Biochemist: A glutamate on one of the target's strands faces a tyrosine, a tryptophan and a lysine of the binder. The target is a tRNA-binding domain-containing protein from green plants: MELKVGKVLSVENHPESEKLYVEMVECGEDEPRLICSGLAPYMSKDDVLGKLVIVVANLKPRNMAGMKSNGMLLAASDAAHENVELLCAPEGAVPGERITWDGAENIEPHGVNKVAKKKIWEGVQKDLKTDATKGANWNGLPMLTSAGQCTCASLTDANVG

The starting design is a 63-residue minibinder: MRKFTREEKDELFLKWSQIWEKIMDPVFIAFGGGNDPRYWAIKKRSSRAFYKAFLEMIKELEQ

The two are predicted to dock like this:
């Protein structure tokens, strides 16, 4: 599994779905990624535009209402799925940097990346949560950037997906 | 030289992007709306170009 910081460069309505936005996301790669997100019922375009978001970068591209989406933006949601908030990197995080967990640098999960495409994403998602400080954690380990832990705006003890 | 705060930069970027989206509306229409993949290819390239131009503008103003 590979998570990257991205900067949302543009947000538009999806031409075929009222529930989807189309985002162009700068991830420090050869070109920005086109990502479709299900955020339209929950967040305005201005709430998404310009944000430092967390991109699931090594997923197989998905067809979403006729458009090929090249990644997924992580968001926190409450149990009722009535409130959804983007997970964001703190100020100073660099678009394109990978999310780390303390002590994981030398044990880079390359094998996990291969397995995550088929099995581990569902398992990883179960362990992705916000804590009492609104900080994002994987299996209790803080999700870190060079500028600190990823957070959401207000949802504590929420699922991340 | 005066540095912009993060909040000022975020507000400027939002306004920058909103204006550019309005300028791009005729291009969107000319390509048949969001159903033409050529529009999204252009949008992908232009979004990075506009971001770099924004960053250069801020850098110049802060010097």
């Amino acid at each position: 599994m590979e998570l990257k910081v991205g900067k949302v460069l543009s947000v538009e309505n999806h031409p075929e779905s009222e529930k989807l936005y189309v985002e162009m996301v700068e991830c420090g790669e050869d070109e920005p990624r086109l990502i479709c997100s299900g955020l339209a019922p929950y967040m305005s375009k201005d709430d998404v535009l310009g944000k430092l978001v967390i991109v699931v970068a090594n997923l197989k591209p998905r067809n979403m209402a006729g458009m090929k989406s090249n990644g997924m933006l992580l968001a926190a949601s409450d149990a009722a799925h009535e409130n959804v908030e983007l997970l964001c990197a703190p100020e100073g995080a660099v678009p394109g940097e990978r999310i780390t967990w303390d002590g994981a640098e030398n044990i880079e999960p390359h094998g996990v990346n291969k397995v995550a495409k088929k099995k581990i994403w569902e398992g990883v998602q179960k362990d992705l949560k916000t804590d009492a400080t609104k900080g994002a954690n994987w299996n209790g380990l803080p999700m870190l950037t060079s500028a600190g832990q990823c957070t959401c705006a207000s949802l504590t003890d929420a699922n991340v997906g | 030289m005066r540095k912009f705060t993060r909040e000022e930069k975020d507000e400027l970027f939002l306004k920058w992007s909103q204006i550019w989206e309005k300028i791009m509306d005729p291009v969107f229409i000319a390509f048949g709306g969001g159903n033409d993949p050529r529009y999204w290819a252009i949008k992908k390239r232009s979004s990075r170009a506009f971001y770099k131009a924004f960053l250069e503008m801020i850098k110049e103003l802060e010097q």

What surrounds that glutamate?

Structural biologist: Target E12 lies near a hydrophobic stretch that includes L9, V22, M24 and L34, with acidic loops alongside. Two binder helices cover this site. Every structure and outcome here is computed, with no binding measured. Each variant is built on and compared with the best design so far, the reference.

Biochemist: Binder S17 touches target L49, K43 forms a salt bridge with E12, and Y51 rests on K7 and L9. What does S17V+K43S+Y51L do?

Structural biologist: It is predicted to be strongly deleterious. No reliable pose emerges, and the three substitutions cannot be separated.

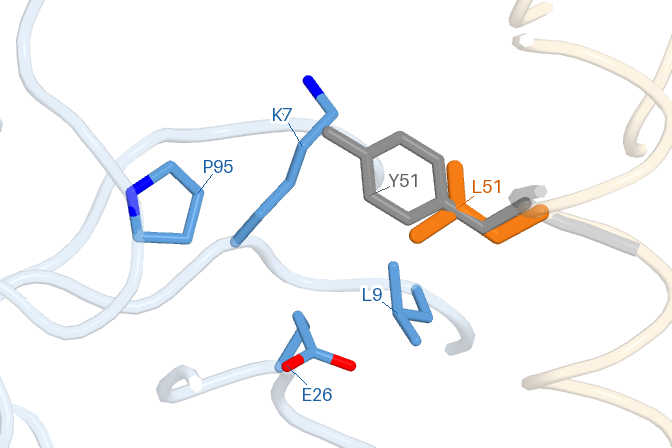
Y51L overlaid on the earlier pose near K7 and L9, with the old side chain gray, the new one orange and target residues blue. Here and below, any dashes link polar atoms that lie close in one sampled model; a bond that most other predictions lack is treated as absent in the text.

Biochemist: And Y51I alone, at that same contact with K7 and L9?

Structural biologist: That too is predicted to be strongly deleterious, leaving the placement uncertain. A short, branched side chain probably cannot cover those target residues as the aromatic ring does.

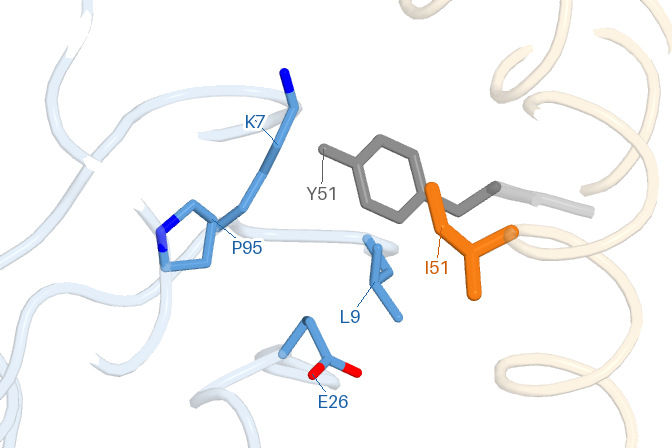
Y51I beside target K7, L9 and E26.

Biochemist: Binder S47 sits against target L9 and M24. What about S47K?

Structural biologist: The prediction is strongly deleterious, with no dependable complex. A long, charged side chain may not fit where serine approaches this hydrophobic surface.

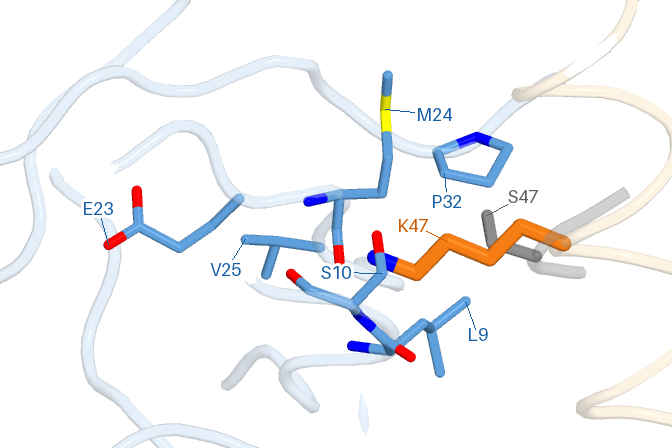
S47K overlaid on the earlier pose near target L9 and M24.

Biochemist: In binder helix 1, F13 contacts target L49 and G50, Q18 grazes D46, and E21 lies near the like-charged E12. How does F13A+Q18D+E21L fare?

Structural biologist: It is predicted to be highly deleterious, and docking becomes uncertain. Losing the ring or putting an acid near D46 could outweigh any relief of repulsion, but neither is isolated.

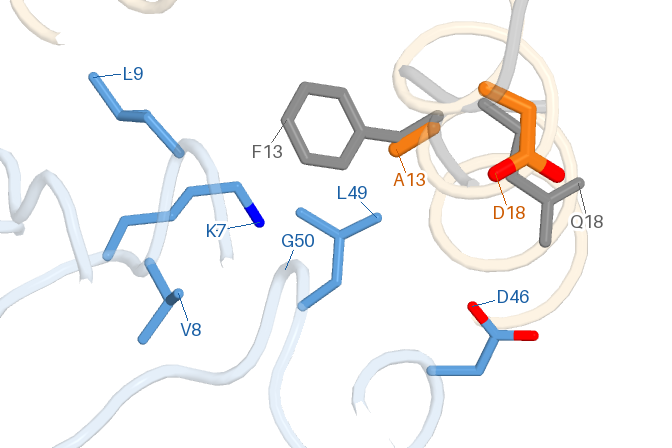
F13A and Q18D overlaid on the earlier pose near target D46, L49 and G50.

Biochemist: Binder K43 pairs with target E12 and leans on M24. What happens with K43D?

Structural biologist: The reversal is predicted to be strongly deleterious. There is no trustworthy pose, plausibly because the new carboxylate repels E12.

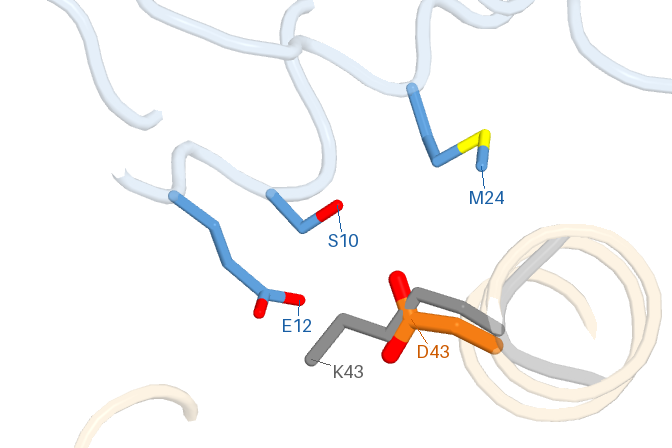
K43D overlaid on the earlier pose near target E12 and M24.

Biochemist: Binder R6 forms a salt bridge with target E91. R48 forms one with E26, hydrogen-bonds to the E29 and D30 backbone, and touches E31 and P32. What of R6Q+R48K?

Structural biologist: This pair is predicted to be beneficial and becomes the reference. Q6 touches E91 without a salt bridge, while K48 keeps the E26 bridge and the E29 backbone bond. Binder F13 gains target L9 and W20 gains S10, though L14 leaves D46 and K44 loses its bridge to E31. The helices may settle better, but neither substitution can be credited alone.

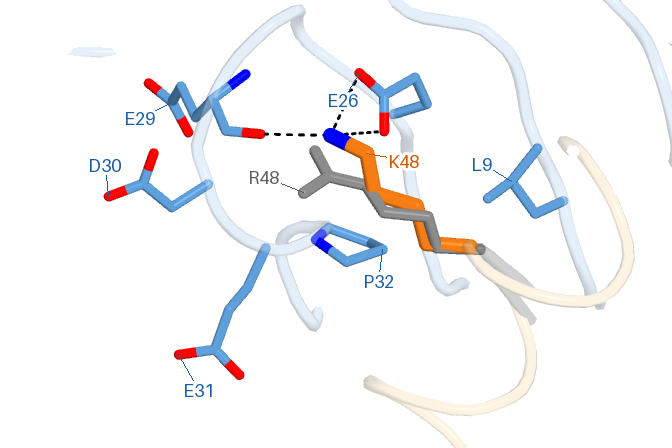
R48K beside target E26, E29 and P32.

Biochemist: Binder L14 now touches target L49, Y39 hydrogen-bonds to E12, and Y51 covers K7 and L9. What about L14S+Y39M+Y51N?

Structural biologist: A strongly deleterious effect is predicted, without a credible pose. Losing the Y51 ring might suffice, as Y51I suggests, although the other contacts could also matter.

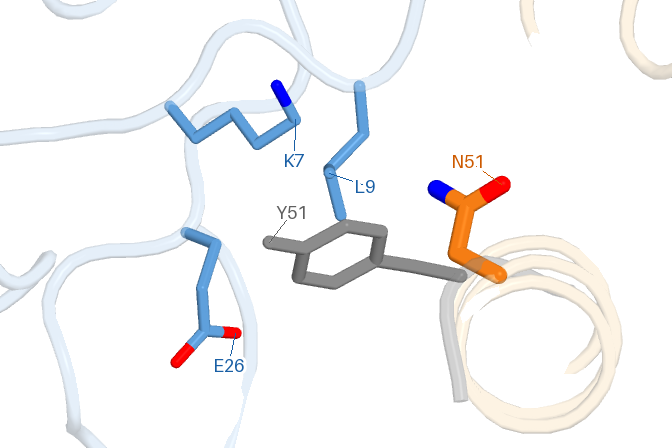
Y51N overlaid on the earlier pose near target K7 and L9.

Biochemist: Take Y39P+R45N, where binder Y39 bonds to target E12 and R45 only brushes E31.

Structural biologist: It is predicted to be severely deleterious, with no settled placement. Proline cannot supply that hydrogen bond and may distort helix 2, though R45N could contribute.

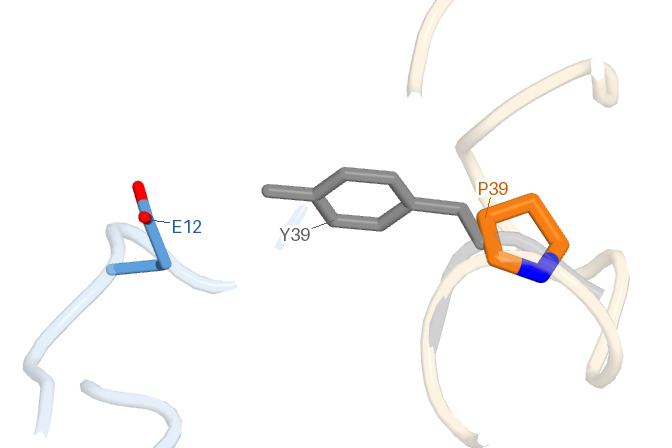
Y39P beside target E12.

Biochemist: Binder Q6 contacts target E91, L14 contacts L49, and F28 skims E12. How about Q6I+L14P+F28I?

Structural biologist: This variant is predicted to be strongly deleterious. I6 and P14 keep those contacts, I28 has no stable partner, and binder W20 loses S10 while W40 gains P15. These shifts hardly explain so large an effect; proline may strain helix 1.

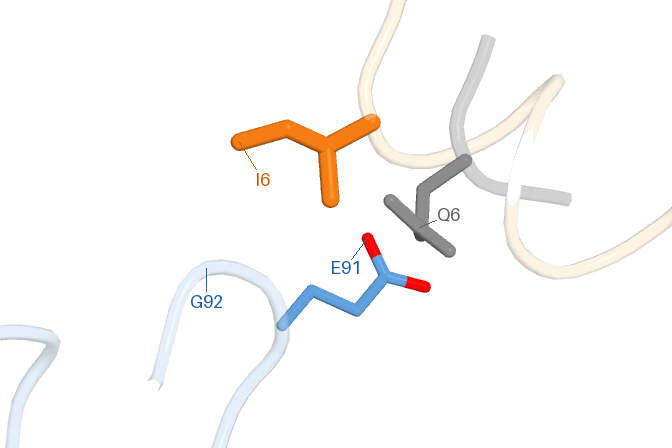
Q6I beside target E91 and G92.

Biochemist: Binder F13 spans target K7, L9, L49 and G50, S47 meets L9 and M24, and K48 pairs with E26. What does F13Y+S47G+K48S give?

Structural biologist: A strongly deleterious prediction, with the pose unresolved. It adds a hydroxyl at a largely nonpolar contact, puts glycine in a helix and removes a charge partner. Any of these could be responsible.

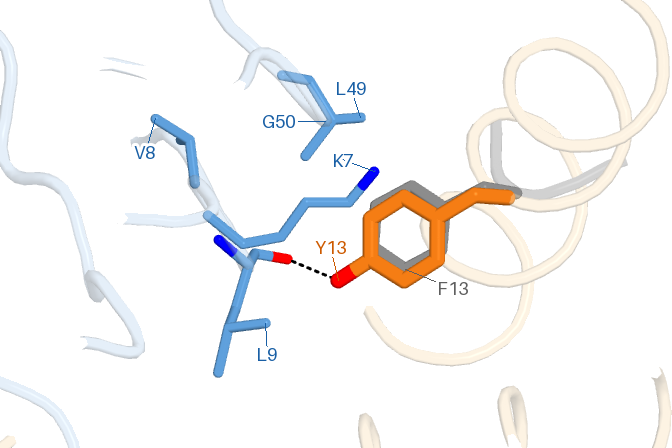
F13Y beside target K7, L9, L49 and G50.

Biochemist: Binder N35, in the loop, grazes target P15 and E16. K43 still pairs with E12, and R45 brushes E31. What about N35K+K43A+R45K?

Structural biologist: The combination is predicted to be beneficial and is the new reference. K35 forms a salt bridge with E16, while A43 and K45 make only marginal contact. Binder W20 now reaches E12, and W40 reaches P15. The gain may come from the new bridge or closer packing. The K43 bridge is dispensable here, so K43D probably suffered from its added negative charge.

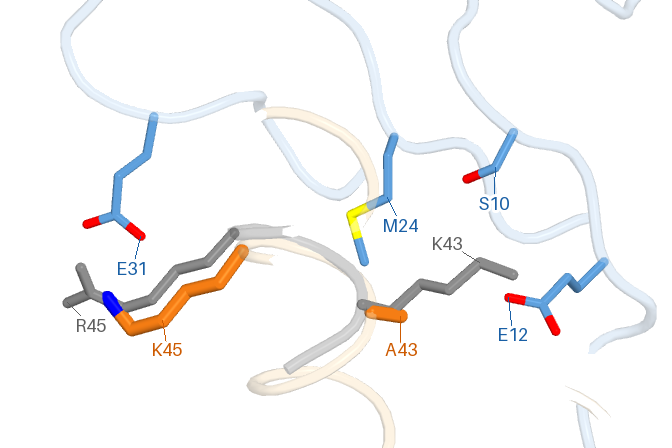
K43A and R45K near target E12, M24 and E31.

Biochemist: Binder S17 touches target L49, K35 pairs with E16, and K44 lies along M24, E31 and P32. How does S17V+K35L+K44M compare?

Structural biologist: It is predicted to be neutral, so the reference stands. V17 keeps L49, L35 lies against P15 and E16, and M44 keeps M24 and P32. Binder K48 adds a bond to the D30 backbone. These contacts may offset the lost salt bridge. Valine's tolerance here also suggests that S17V was not the main problem in the first variant.

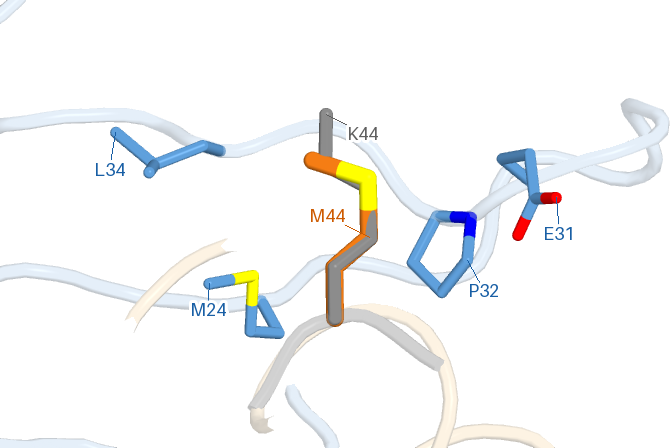
K44M beside target M24, E31 and P32.

Biochemist: Binder F28 makes only glancing contact with target E12. And F28R?

Structural biologist: That substitution is predicted to be beneficial and is carried forward. R28 forms a salt bridge with E12 and a hydrogen bond to the N13 backbone. Arginine's long reach and hydrogen-bond donors likely suit this acidic edge better than a nonpolar ring.

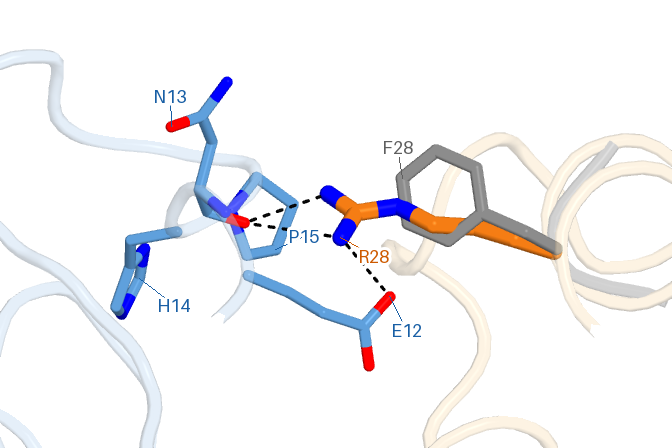
F28R beside target E12 and N13.

Biochemist: Binder Q6 rests on target E91, and K52 has no consistent partner. What about Q6R+K52E?

Structural biologist: It is predicted to be deleterious. R6 touches E91 without regaining its salt bridge, and E52 stays unpaired. Binder K44 bridges to E31 again, but R28 loses its N13 bond. That loss, or another acid facing an acidic target, might explain the decline.

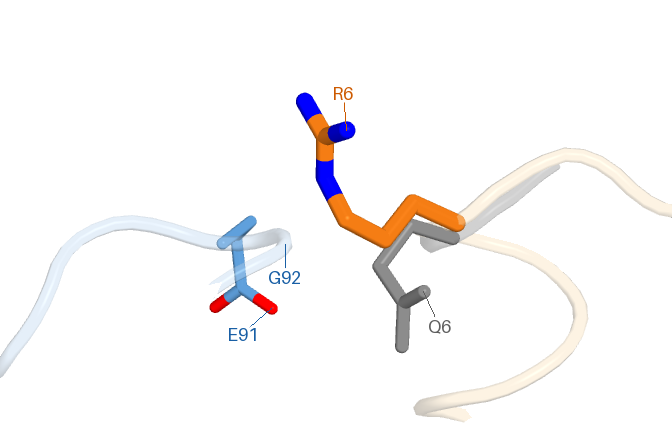
Q6R beside target E91 and G92.

Biochemist: What if binder S17, on target L49, and K44, on M24, E31 and P32, are trimmed in S17A+K44A?

Structural biologist: The change is predicted to be neutral and is not kept. A17 still touches L49, and A44 retains only M24. The lysine's other contacts apparently add little.

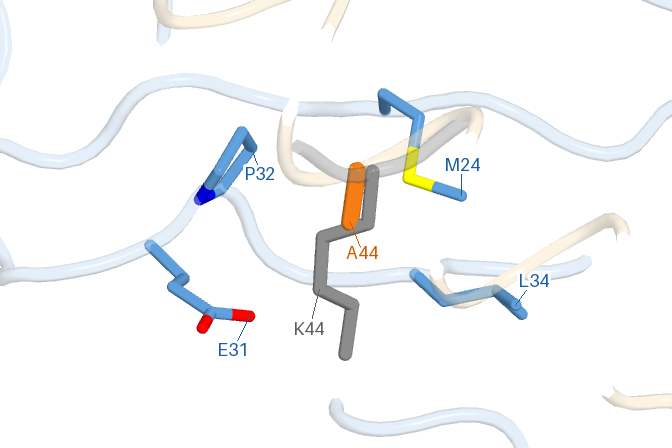
K44A beside target M24, E31 and P32.

Biochemist: Binder E21 now brushes target V11 and L49, and S47 sits on L9. What does E21M+S47N do?

Structural biologist: It is predicted to be strongly deleterious, yielding no reliable arrangement. Crowding by asparagine would fit the S47K result, but E21M cannot be excluded.

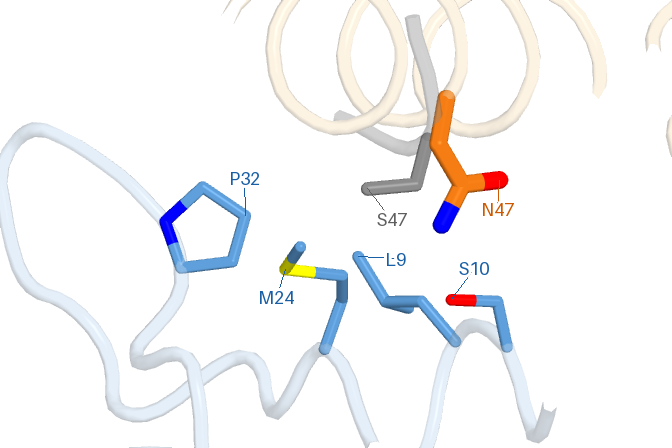
S47N overlaid on the earlier pose near target L9 and M24.

Biochemist: And S47D alone, at that contact with L9?

Structural biologist: Again the prediction is strongly deleterious, with no convincing pose. Since either charge is unfavorable, the likely problem is fitting a larger polar group against a hydrophobic surface.

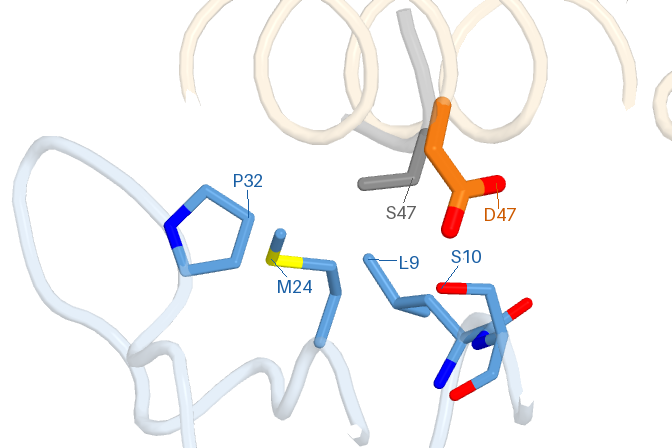
S47D overlaid on the earlier pose near target L9 and M24.

Biochemist: Binder G34 grazes target P15, K35 touches E16, and W40 spreads over E12, P15, V22, M24, L34 and M67. What of G34A+K35W+W40N?

Structural biologist: This is predicted to be strongly deleterious. A34 meets V22 and W35 meets P15, but N40 keeps only M24 and L34. Binder W20 loses E12, R28 loses N13, and E21 moves near the like-charged E12. Removing the broad indole is the likeliest cause, though it is not isolated.

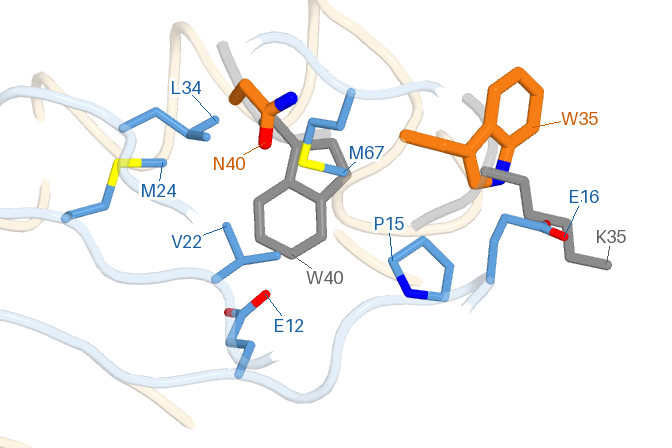
W40N and K35W near target P15, V22, M24, L34 and M67.

Biochemist: Which design comes out best overall?

Structural biologist: The one carrying R6Q+F28R+N35K+K43A+R45K+R48K, which has a confidently modelled interface and is predicted to be far better than the start: MRKFTQEEKDELFLKWSQIWEKIMDPVRIAFGGGKDPRYWAIAKKSSKAFYKAFLEMIKELEQ

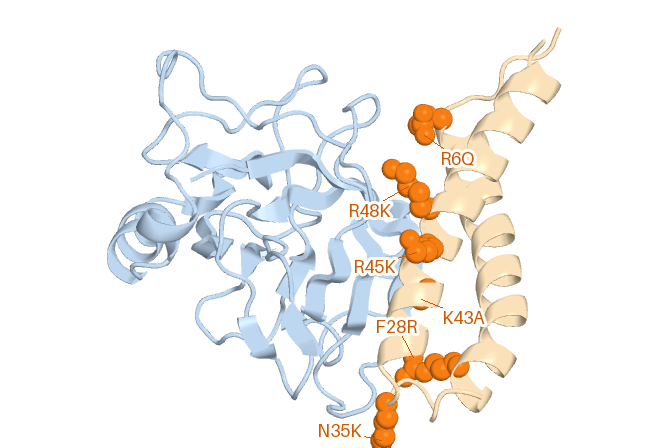
The final complex, with the target pale blue, the binder pale orange and side chains that differ from the start as orange spheres.

Biochemist: So what does this target want from a binder?

Structural biologist: The predictions favor aromatic cover for its hydrophobic surface: binder Y51 over K7 and L9, W40 over V22, M24, L34 and M67, and F13 beside L9 and G50. Only Y51 has support from a single substitution. Between the rings, position 47 seems to need a small side chain such as serine.

Around the acidic rim, they favor well-placed cations and hydrogen-bond donors, most clearly binder R28 at target E12 and N13, along with Y39 at E12 and K48 at E26. Binder positions 17, 35 and 44 appear more tolerant, and the salt bridges from 6 and 43 are expendable in the combinations seen. The predictions argue against an acid at 43, larger polar residues at 47, removing the interface rings and, more tentatively, proline within either helix.